# A minibinder against an SMI1/KNR4 family protein from Embleya

Target, an SMI1/KNR4 family protein from an unclassified Embleya (possibly a single domain of it): MDLSHVLSGPSLNHNVDSDWRDFETEFNVALPSSYKDFISAYGPCVINDTLTLFHPRAPEADDSLSLRWKVSVVAAAYGEMDPSLVPYRIFPAPGGIFPVGHTTWGHEVFLRPRAHLSIDGWAVLVDWDGTWLDYQICFRDFLERALTGDIHFFHESVLDEPSSYELVGRVL

Starting design, a minibinder of 66 residues: MARIRLGPNAYFDPARQEVIVYTEKDVVRVRITGADTVRVIRSSGEVVDLPLSDLPEYFREIKREE

Predicted starting complex, target first:
């Protein structure tokens, strides 16, 4: 995954293949290659001081994909989601959406399985303060379009300059 | 960092790394302590360490008590 035309800064070119295998085995799930390739290359990061993307090996709990997914398991243990309040099933529920990041304001970013499409066709879904925005495009396309402003996601003031990312932890 | 809403009765507190569950009569905090273990902290101060797999039954017991 290469977004260097819209992200300033070097790719980490980090190989986490064994980490992804361990992660997917632990949660009994497969994830889109385009998403995994981006996260492996860029690591746990904050894009435009706004979007945090989780990573399975992030040293900080706030950026840990493993912790966030365990958090979802704990939440589901208490009881069913009321569909009038949360209109999507969330992992670990079968067919549920998968949390992969959040904004500095607490908006949650998910990958949503799409019926009749392969895993690479999964979509990005954002819970924007209770307004659920289903972009119906894969992670790479969502991120590219958000960074160029084709999709309204980042504040216009941060889009007047080349987008940047900041590594929030060190993957060792 | 602000609490992250997980559902109608559940929030994640990043500062404490706890899931906060509001039951009918209690505020139950669940801390992830290992790969498959949790620590449950009741508002009474009671603390219980459990396998993550036992947590659904633990919450069912709370609901029965309430």
């Amino acid at each position: 995954m290469d977004l260097s035309h819209v992200l300033s800064g070097p790719s980490l070119n980090h190989n986490v293949d064994s980490d992804w295998r361990d992660f997917e085995t632990e949660f009994n799930v497969a994830l889109p290659s385009s998403y995994k390739d981006f996260i492996s290359a860029y690591g746990p990061c904050v894009i435009n001081d706004t979007l945090t993307l989780f990573h399975p090996r992030a040293p900080e709990a706030d950026d840990s994909l493993s912790l966030r997914w365990k958090v979802s398991v704990v939440a589901a243990a208490y009881g069913e989601m009321d569909p009038s309040l949360v209109p999507y099933r969330i992992f670990p529920a079968p067919g549920g959406i998968f949390p992969v990041g959040h904004t500095t304001w607490g908006h949650e970013v998910f990958l949503r399985p799409r019926a009749h499409l392969s895993i690479d066709g999964w979509a990005v879904l954002v819970d924007w303060d209770g307004t659920w925005l289903d972009y119906q495009i894969c992670f790479r396309d969502f991120l590219e379009r958000a960074l160029t402003g084709d999709i309204h996601f980042f504040h216009e003031s941060v889009l007047d300059e080349p987008s940047s990312y900041e590594l929030v932890g060190r993957v060792l | 960092m602000a609490r992250i809403r997980l559902g109608p009765n559940a929030y994640f507190d990043p500062a404490r790394q706890e899931v906060i569950v509001y039951t009918e009569k209690d505020v139950v905090r669940v801390r992830i302590t290992g790969a498959d273990t949790v620590r449950v902290i009741r508002s009474s101060g009671e603390v219980v360490d459990l396998p993550l797999s036992d947590l659904p039954e633990y919450f069912r017991e709370i609901k029965r008590e309430e």

The site centred on a helical stretch of the target, where L67, V71, V73, V74, A75, A77 and Y78 formed a largely nonpolar surface, with R68 and K70 alongside. Target loops bearing A61, D62, M81 and L85 bordered it, as did the strand residues H102 and E108. The starting binder covered this surface with side chains from strands 1 to 4, nearby loops and helix 1.

All binding outcomes came from predictions of the interface, and the structures too were computed rather than measured. Each variant was made from the best design so far and compared with it, and every edit was to the binder.

## The sheet face and its adjoining loops

The first variant combined L6Y in strand 1 with L55F in helix 1, and its predicted affinity was far lower than that of the starting design. Binder L6 had rested on target V71 and A75, and binder L55 on target V74 and A77. The variant could not be placed on the target with confidence. Aromatic rings may have been too bulky against these small side chains, although neither edit was tested alone.

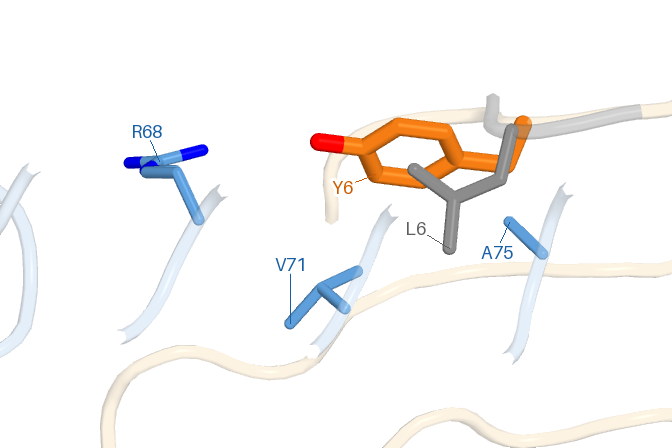
L6Y near target R68, V71 and A75, with the old side chain in gray, the new one in orange and target residues in blue. Only one of the repeated predictions is pictured each time, with dashes for its possible hydrogen bonds; the text goes by what most predictions agree on, which may be fewer bonds.

V21I, in strand 3, was predicted to boost binding and was carried forward. Both valine and isoleucine lay against target Y78. Isoleucine keeps the β-branching that suits a strand and adds a carbon, which plausibly filled the space beside the ring more fully. The gain came even though binder I32 lost contact with target V74, and binder L55 with target A77.

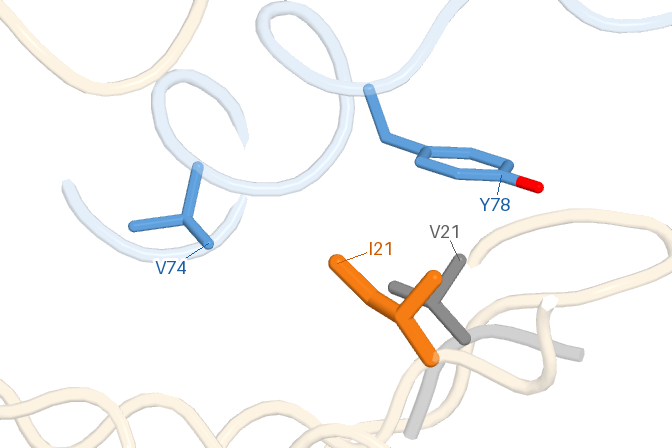
V21I with target V74 and Y78.

Together, the loop edits N9L and A35W were expected to reduce affinity. Binder N9 had lacked a consistent partner, whereas leucine reached target E80. Binder A35 had only grazed target E26 and K70, while tryptophan lay against both and hydrogen-bonded to K70 through its backbone. The added contacts did not account for the loss, though charged residues may have made poor partners for large nonpolar groups.

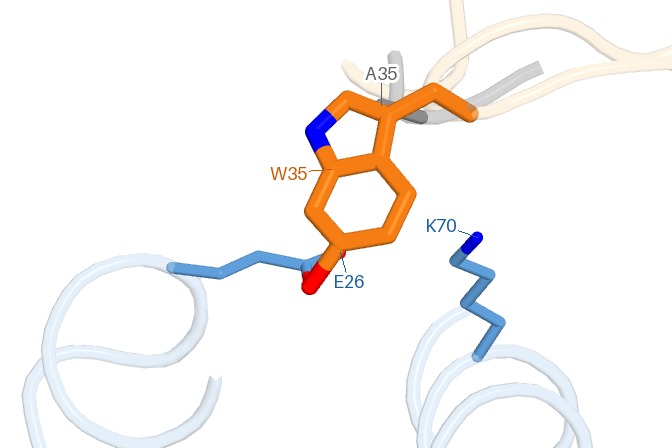
A35W with target E26 and K70.

With Q17R in strand 3 and the loop edit A35D, the modelled interaction became much weaker. In the best design so far, binder Q17 had no persistent contact, and A35 sat just within reach of target E26 and K70. No reliable binding arrangement emerged for the variant, so the fate of the new charges was unknown, and the loss could not be assigned to either edit.

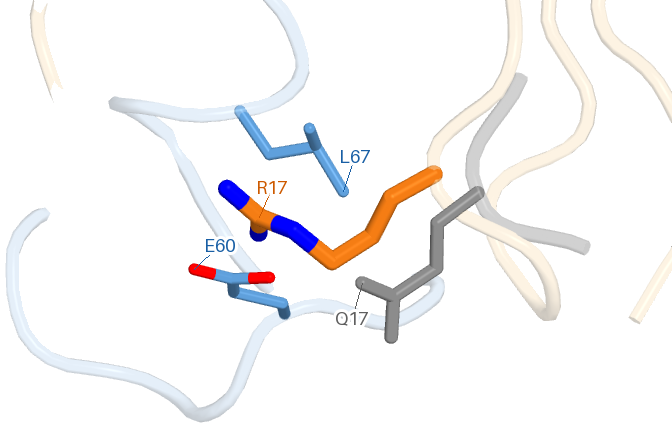
Q17R with target E60 and L67, the variant superimposed on the earlier design's pose.

The loop edit T23R scored far below the best design so far. Threonine had packed against target Y78. Arginine instead met target E80 and formed a salt bridge with it, and the binder sat differently on the target. A long, charged side chain probably could not replace the compact threonine beside the ring, and the ion pair evidently did not compensate.

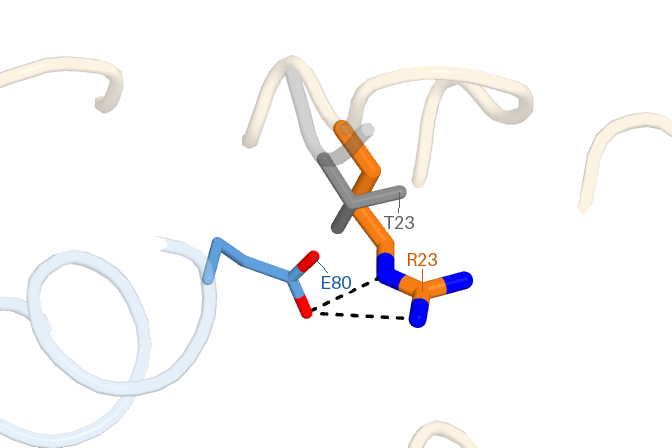
T23R with target E80, the old binder superimposed on the new pose.

R3L, in the N-terminal loop, left predicted affinity essentially unchanged and was not kept. Neither arginine nor leucine engaged the target consistently, which probably explained why a large change in chemistry mattered so little.

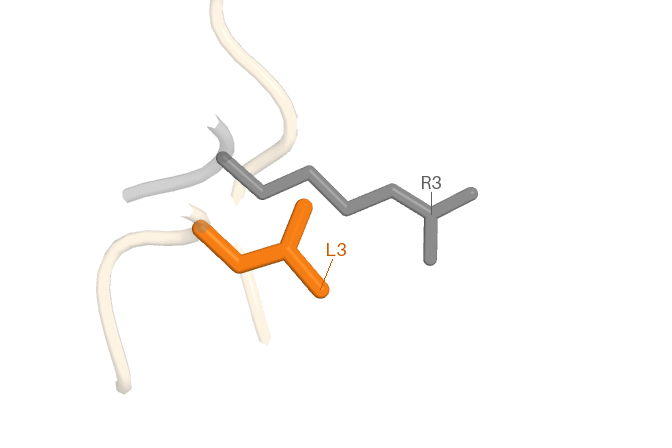
R3L, with no target residue near enough to be drawn.

V19A was predicted to diminish binding sharply. From strand 3, valine had contacted target V71 and V74 in the middle of the nonpolar surface. With alanine, the binder's placement became uncertain. Removing the valine's methyl groups probably left a gap where close packing was needed, and may also have made the strand less stable.

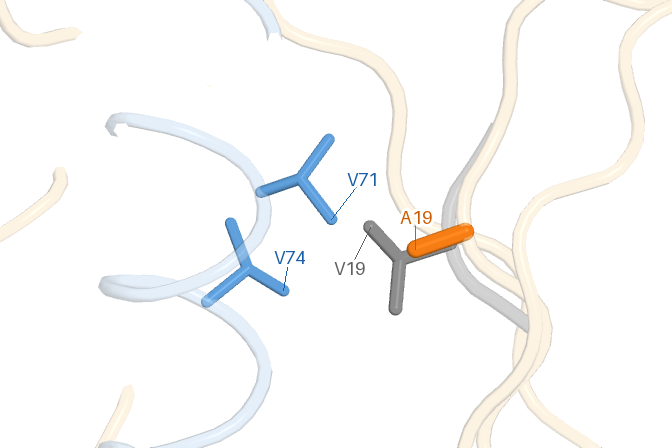
V19A with target V71 and V74, the variant overlaid on the earlier design's pose.

## The central strands and the ends of the binder

The modelled interaction got stronger with A10M in strand 2, and this variant, which retained V21I, became the best design so far. Alanine had made no lasting contact, but methionine reached target A75 and Y78. Its flexible, nonpolar side chain seemed well suited to the space between a methyl group and an aromatic ring. Meanwhile, binder L6 lost contact with target A75, and binder I32 with target V71.

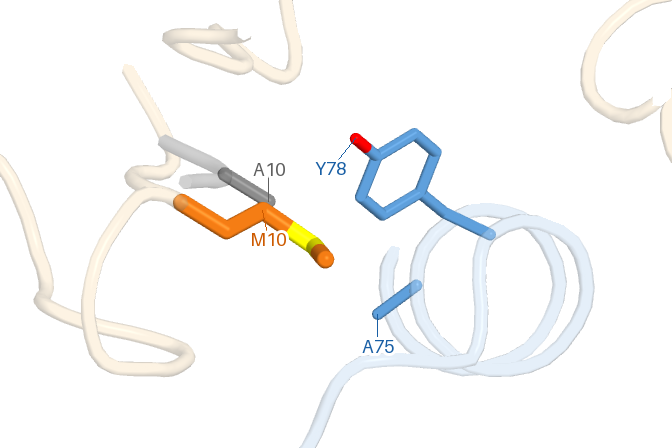
A10M with target A75 and Y78.

I32T, in strand 4, was expected to reduce affinity greatly. Isoleucine had lain against target L67 and K70, and the threonine variant yielded no dependable model of the complex. Threonine is also β-branched, but it is shorter and carries a hydroxyl group. The position therefore appeared to need nonpolar bulk, which would suit both the leucine and the hydrocarbon stem of the lysine.

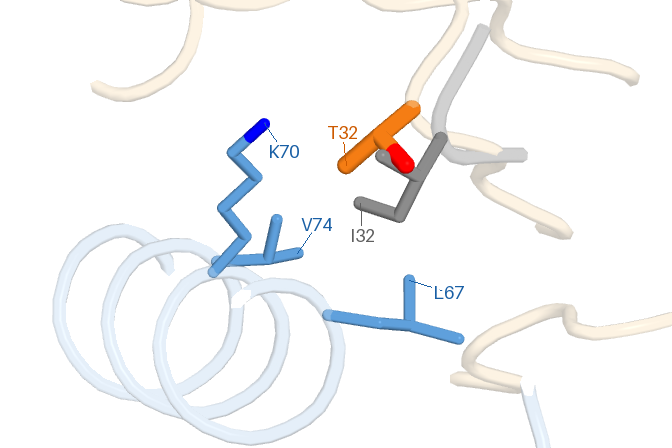
I32T with target L67, K70 and V74, the variant overlaid on the earlier design's pose.

Predicted affinity was about the same after M1I, so methionine stayed. The N-terminal methionine had touched target H102, whereas isoleucine touched target D62, and binder I32 regained target V71. Methionine itself had contacted D62 in the starting design, suggesting a mobile chain end with no strongly preferred partner.

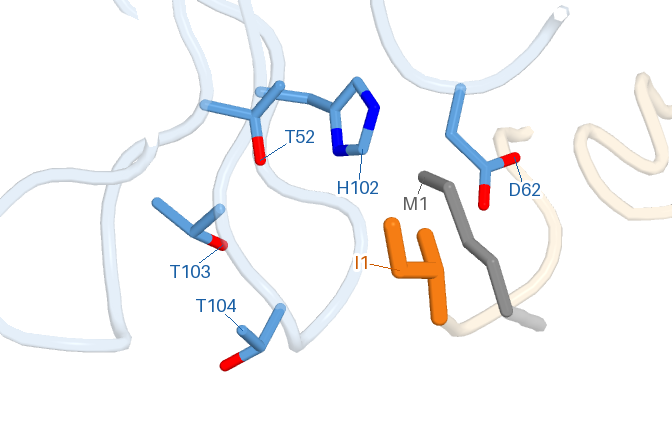
M1I among target T52, D62, H102, T103 and T104.

I62L, in helix 1, scored level with the best design so far and was not adopted. Neither isomer had a steady partner on the target, so this conservative exchange had little to alter directly. Contact between binder I32 and target V71 reappeared here too, without any evident benefit.

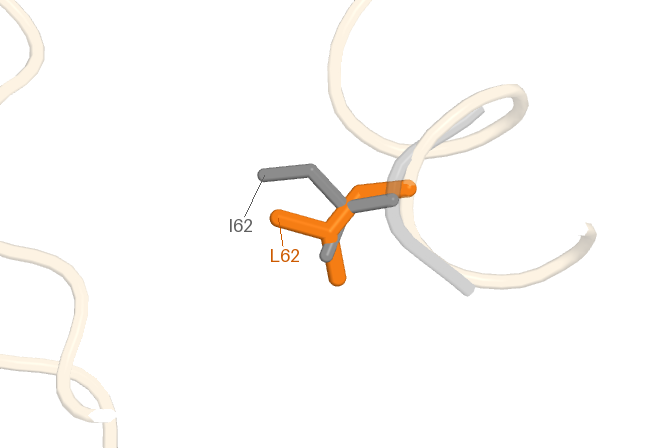
I62L, with no target residue within drawing range.

Q17I made the modelled interaction far weaker. In the best design so far, the glutamine on strand 3 lay against target A61 and L67, and with isoleucine no trustworthy pose was found. Although both partners were nonpolar, a more hydrophobic residue did not help. Branching close to the backbone may have fitted poorly, or this edge of the site may have needed a polar tip facing solvent.

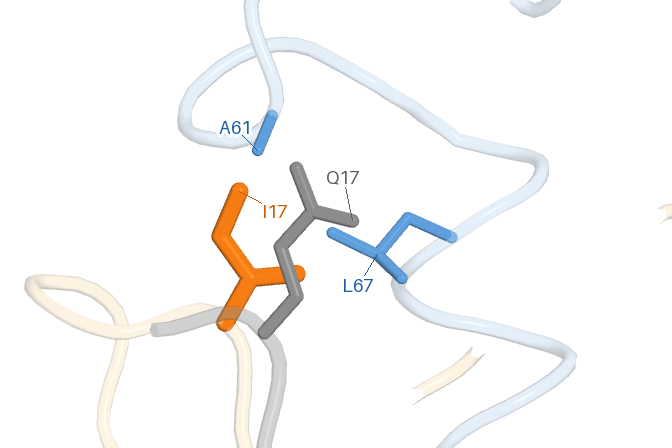
Q17I with target A61 and L67, the variant superimposed on the earlier design's pose.

For V19L combined with A35D, predicted affinity was much lower. Binder V19 had contacted target V71 and V74, whereas leucine shifted to V74 and A75. Aspartate turned the marginal contact at binder position 35 into a salt bridge with target K70. Elsewhere, binder L6 lost target V71, and binder F12 lost target L67. Together with V19A, this suggested that position 19 needed a close match in size and shape. However, A35D had now appeared in two much weaker variants and could also have been responsible.

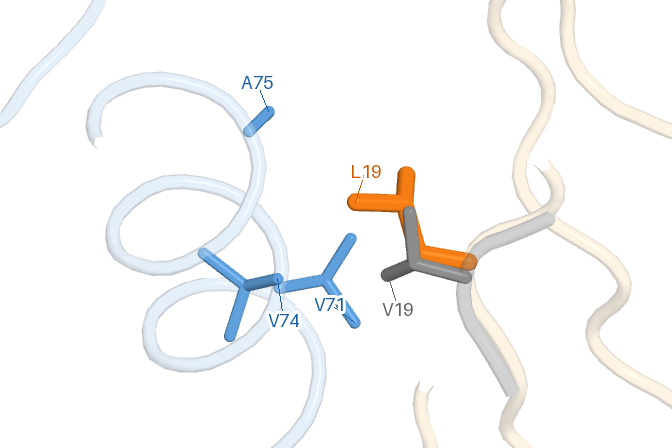
V19L with target V71, V74 and A75.

## The rim of the interface and the outer strand

G7A in strand 1, paired with Q17K in strand 3, was expected to enhance affinity, and both edits joined V21I and A10M in the best design so far. Glycine had only brushed target M81, while the methyl group of alanine packed against it. Lysine kept the glutamine's contacts with target A61 and L67, and binder I32 regained target V71. Like glutamine, lysine offers an unbranched stem and a polar end, which may explain why it was accommodated where isoleucine was not. Positive charge alone was thus an unlikely cause of the earlier loss with Q17R and A35D. Neither G7A nor Q17K was tested singly, so the gain belonged to the pair.

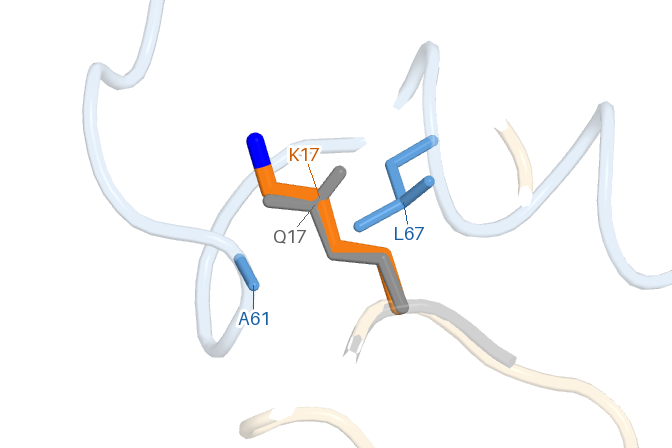
Q17K with target A61 and L67.

A variant carrying the loop edit T23R and V40A in strand 5 was predicted to diminish binding severely. Binder T23 had rested on target Y78, while V40 had no regular contact with the target. The position of the new binder could not be established. The earlier result with T23R made arginine the likelier cause, although an effect of V40A on the fold remained possible.

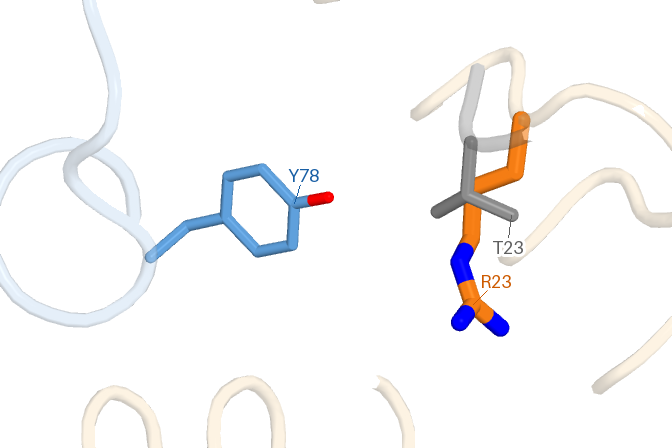
T23R with target Y78, the variant overlaid on the earlier design's pose.

T23R on its own again scored far below the best design so far. The threonine that had contacted target Y78 was gone, and no convincing pose was obtained. Arginine was therefore enough to cause a large predicted loss without V40A, and the edits adopted since its first appearance had not made it tolerable.

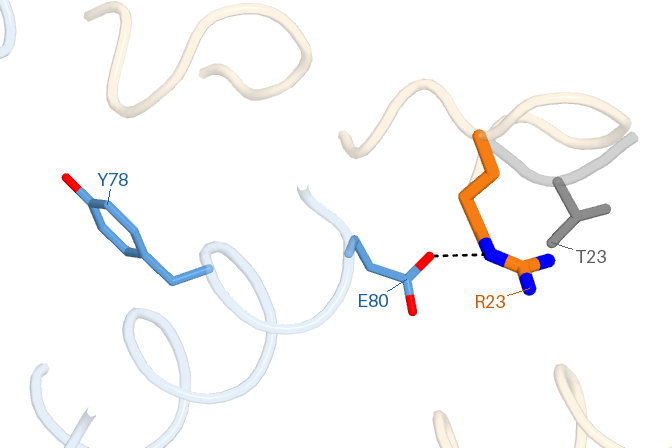
T23R with target Y78 and E80.

With I41T in strand 5, the modelled interaction was neither appreciably stronger nor weaker, and isoleucine was retained. Neither residue made sustained contact with the target. The same substitution had been very costly at binder position 32, so its effect seemed to depend on whether the side chain lay in the interface.

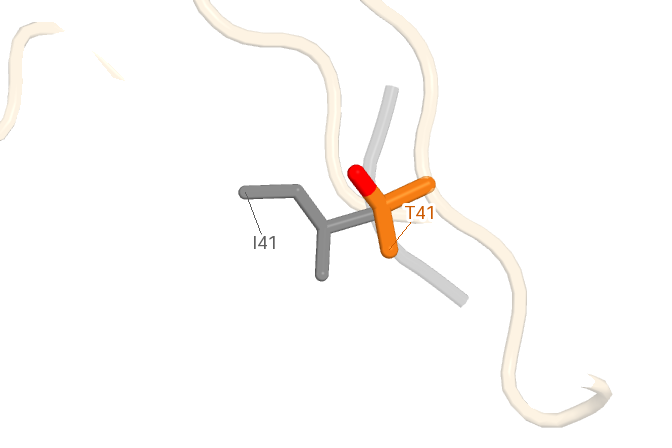
I41T, with no target residue close enough to appear.

Combining the loop edits M1S and T23R gave a far lower predicted affinity. Binder M1 had touched target D62, and binder T23 target Y78, but the variant had no well-defined placement in which to follow those contacts. Since T23R alone had produced a similar result, little could be inferred about serine at the N terminus.

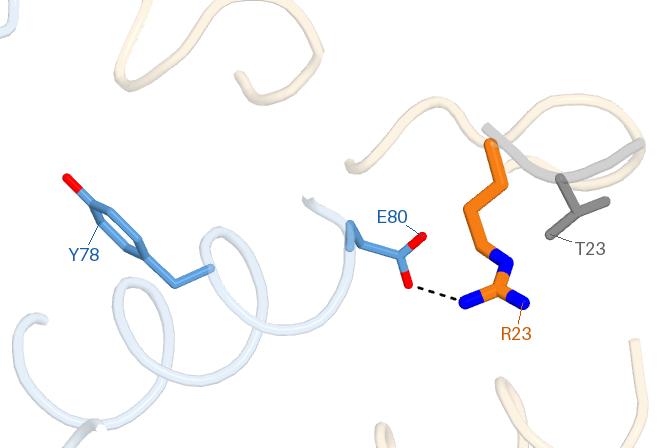
T23R in the variant that also carried M1S, with target Y78 and E80.

## The complete interface

The best design overall carried G7A, A10M, Q17K and V21I. Its predicted affinity was far higher than that of the starting design, and its interface was modelled with confidence.

Final design: MARIRLAPNMYFDPARKEVIIYTEKDVVRVRITGADTVRVIRSSGEVVDLPLSDLPEYFREIKREE

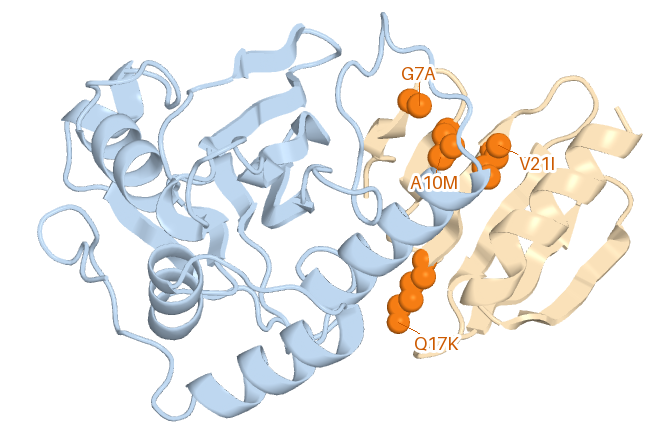
The whole final complex, with the target in pale blue, the binder in pale orange and the side chains that differ from the start as orange spheres.

The predictions favored close nonpolar packing along the target's helical stretch. Binder L6, F12, V19, V30, I32 and L55 together covered target L67, V71 and V74, with valine the preferred residue among those tried at position 19 and isoleucine preferred to threonine at 32. Target Y78 was enclosed by binder M10, I21, T23, F59 and K63, the last also hydrogen-bonding to its backbone. Here the models favored a flexible nonpolar residue at 10, isoleucine over valine at 21, and compact threonine over arginine at 23. At the rim, they favored alanine at 7 against target M81 together with lysine at 17 across target A61 and L67.

The changes to avoid, according to the predictions, were shrinking binder V19, making I32 smaller and polar, and placing isoleucine at 17 or arginine at 23. Aromatic residues at 6 and 55, larger nonpolar residues at 9 and 35, and aspartate at 35 were also disfavored, though only in combinations. Variants that gained salt bridges to target K70 or E80 still had much lower predicted affinity, and single edits at binder positions 1, 3, 41 and 62 made little difference. The predicted gains came with modest increases in side-chain size that filled out the existing interface.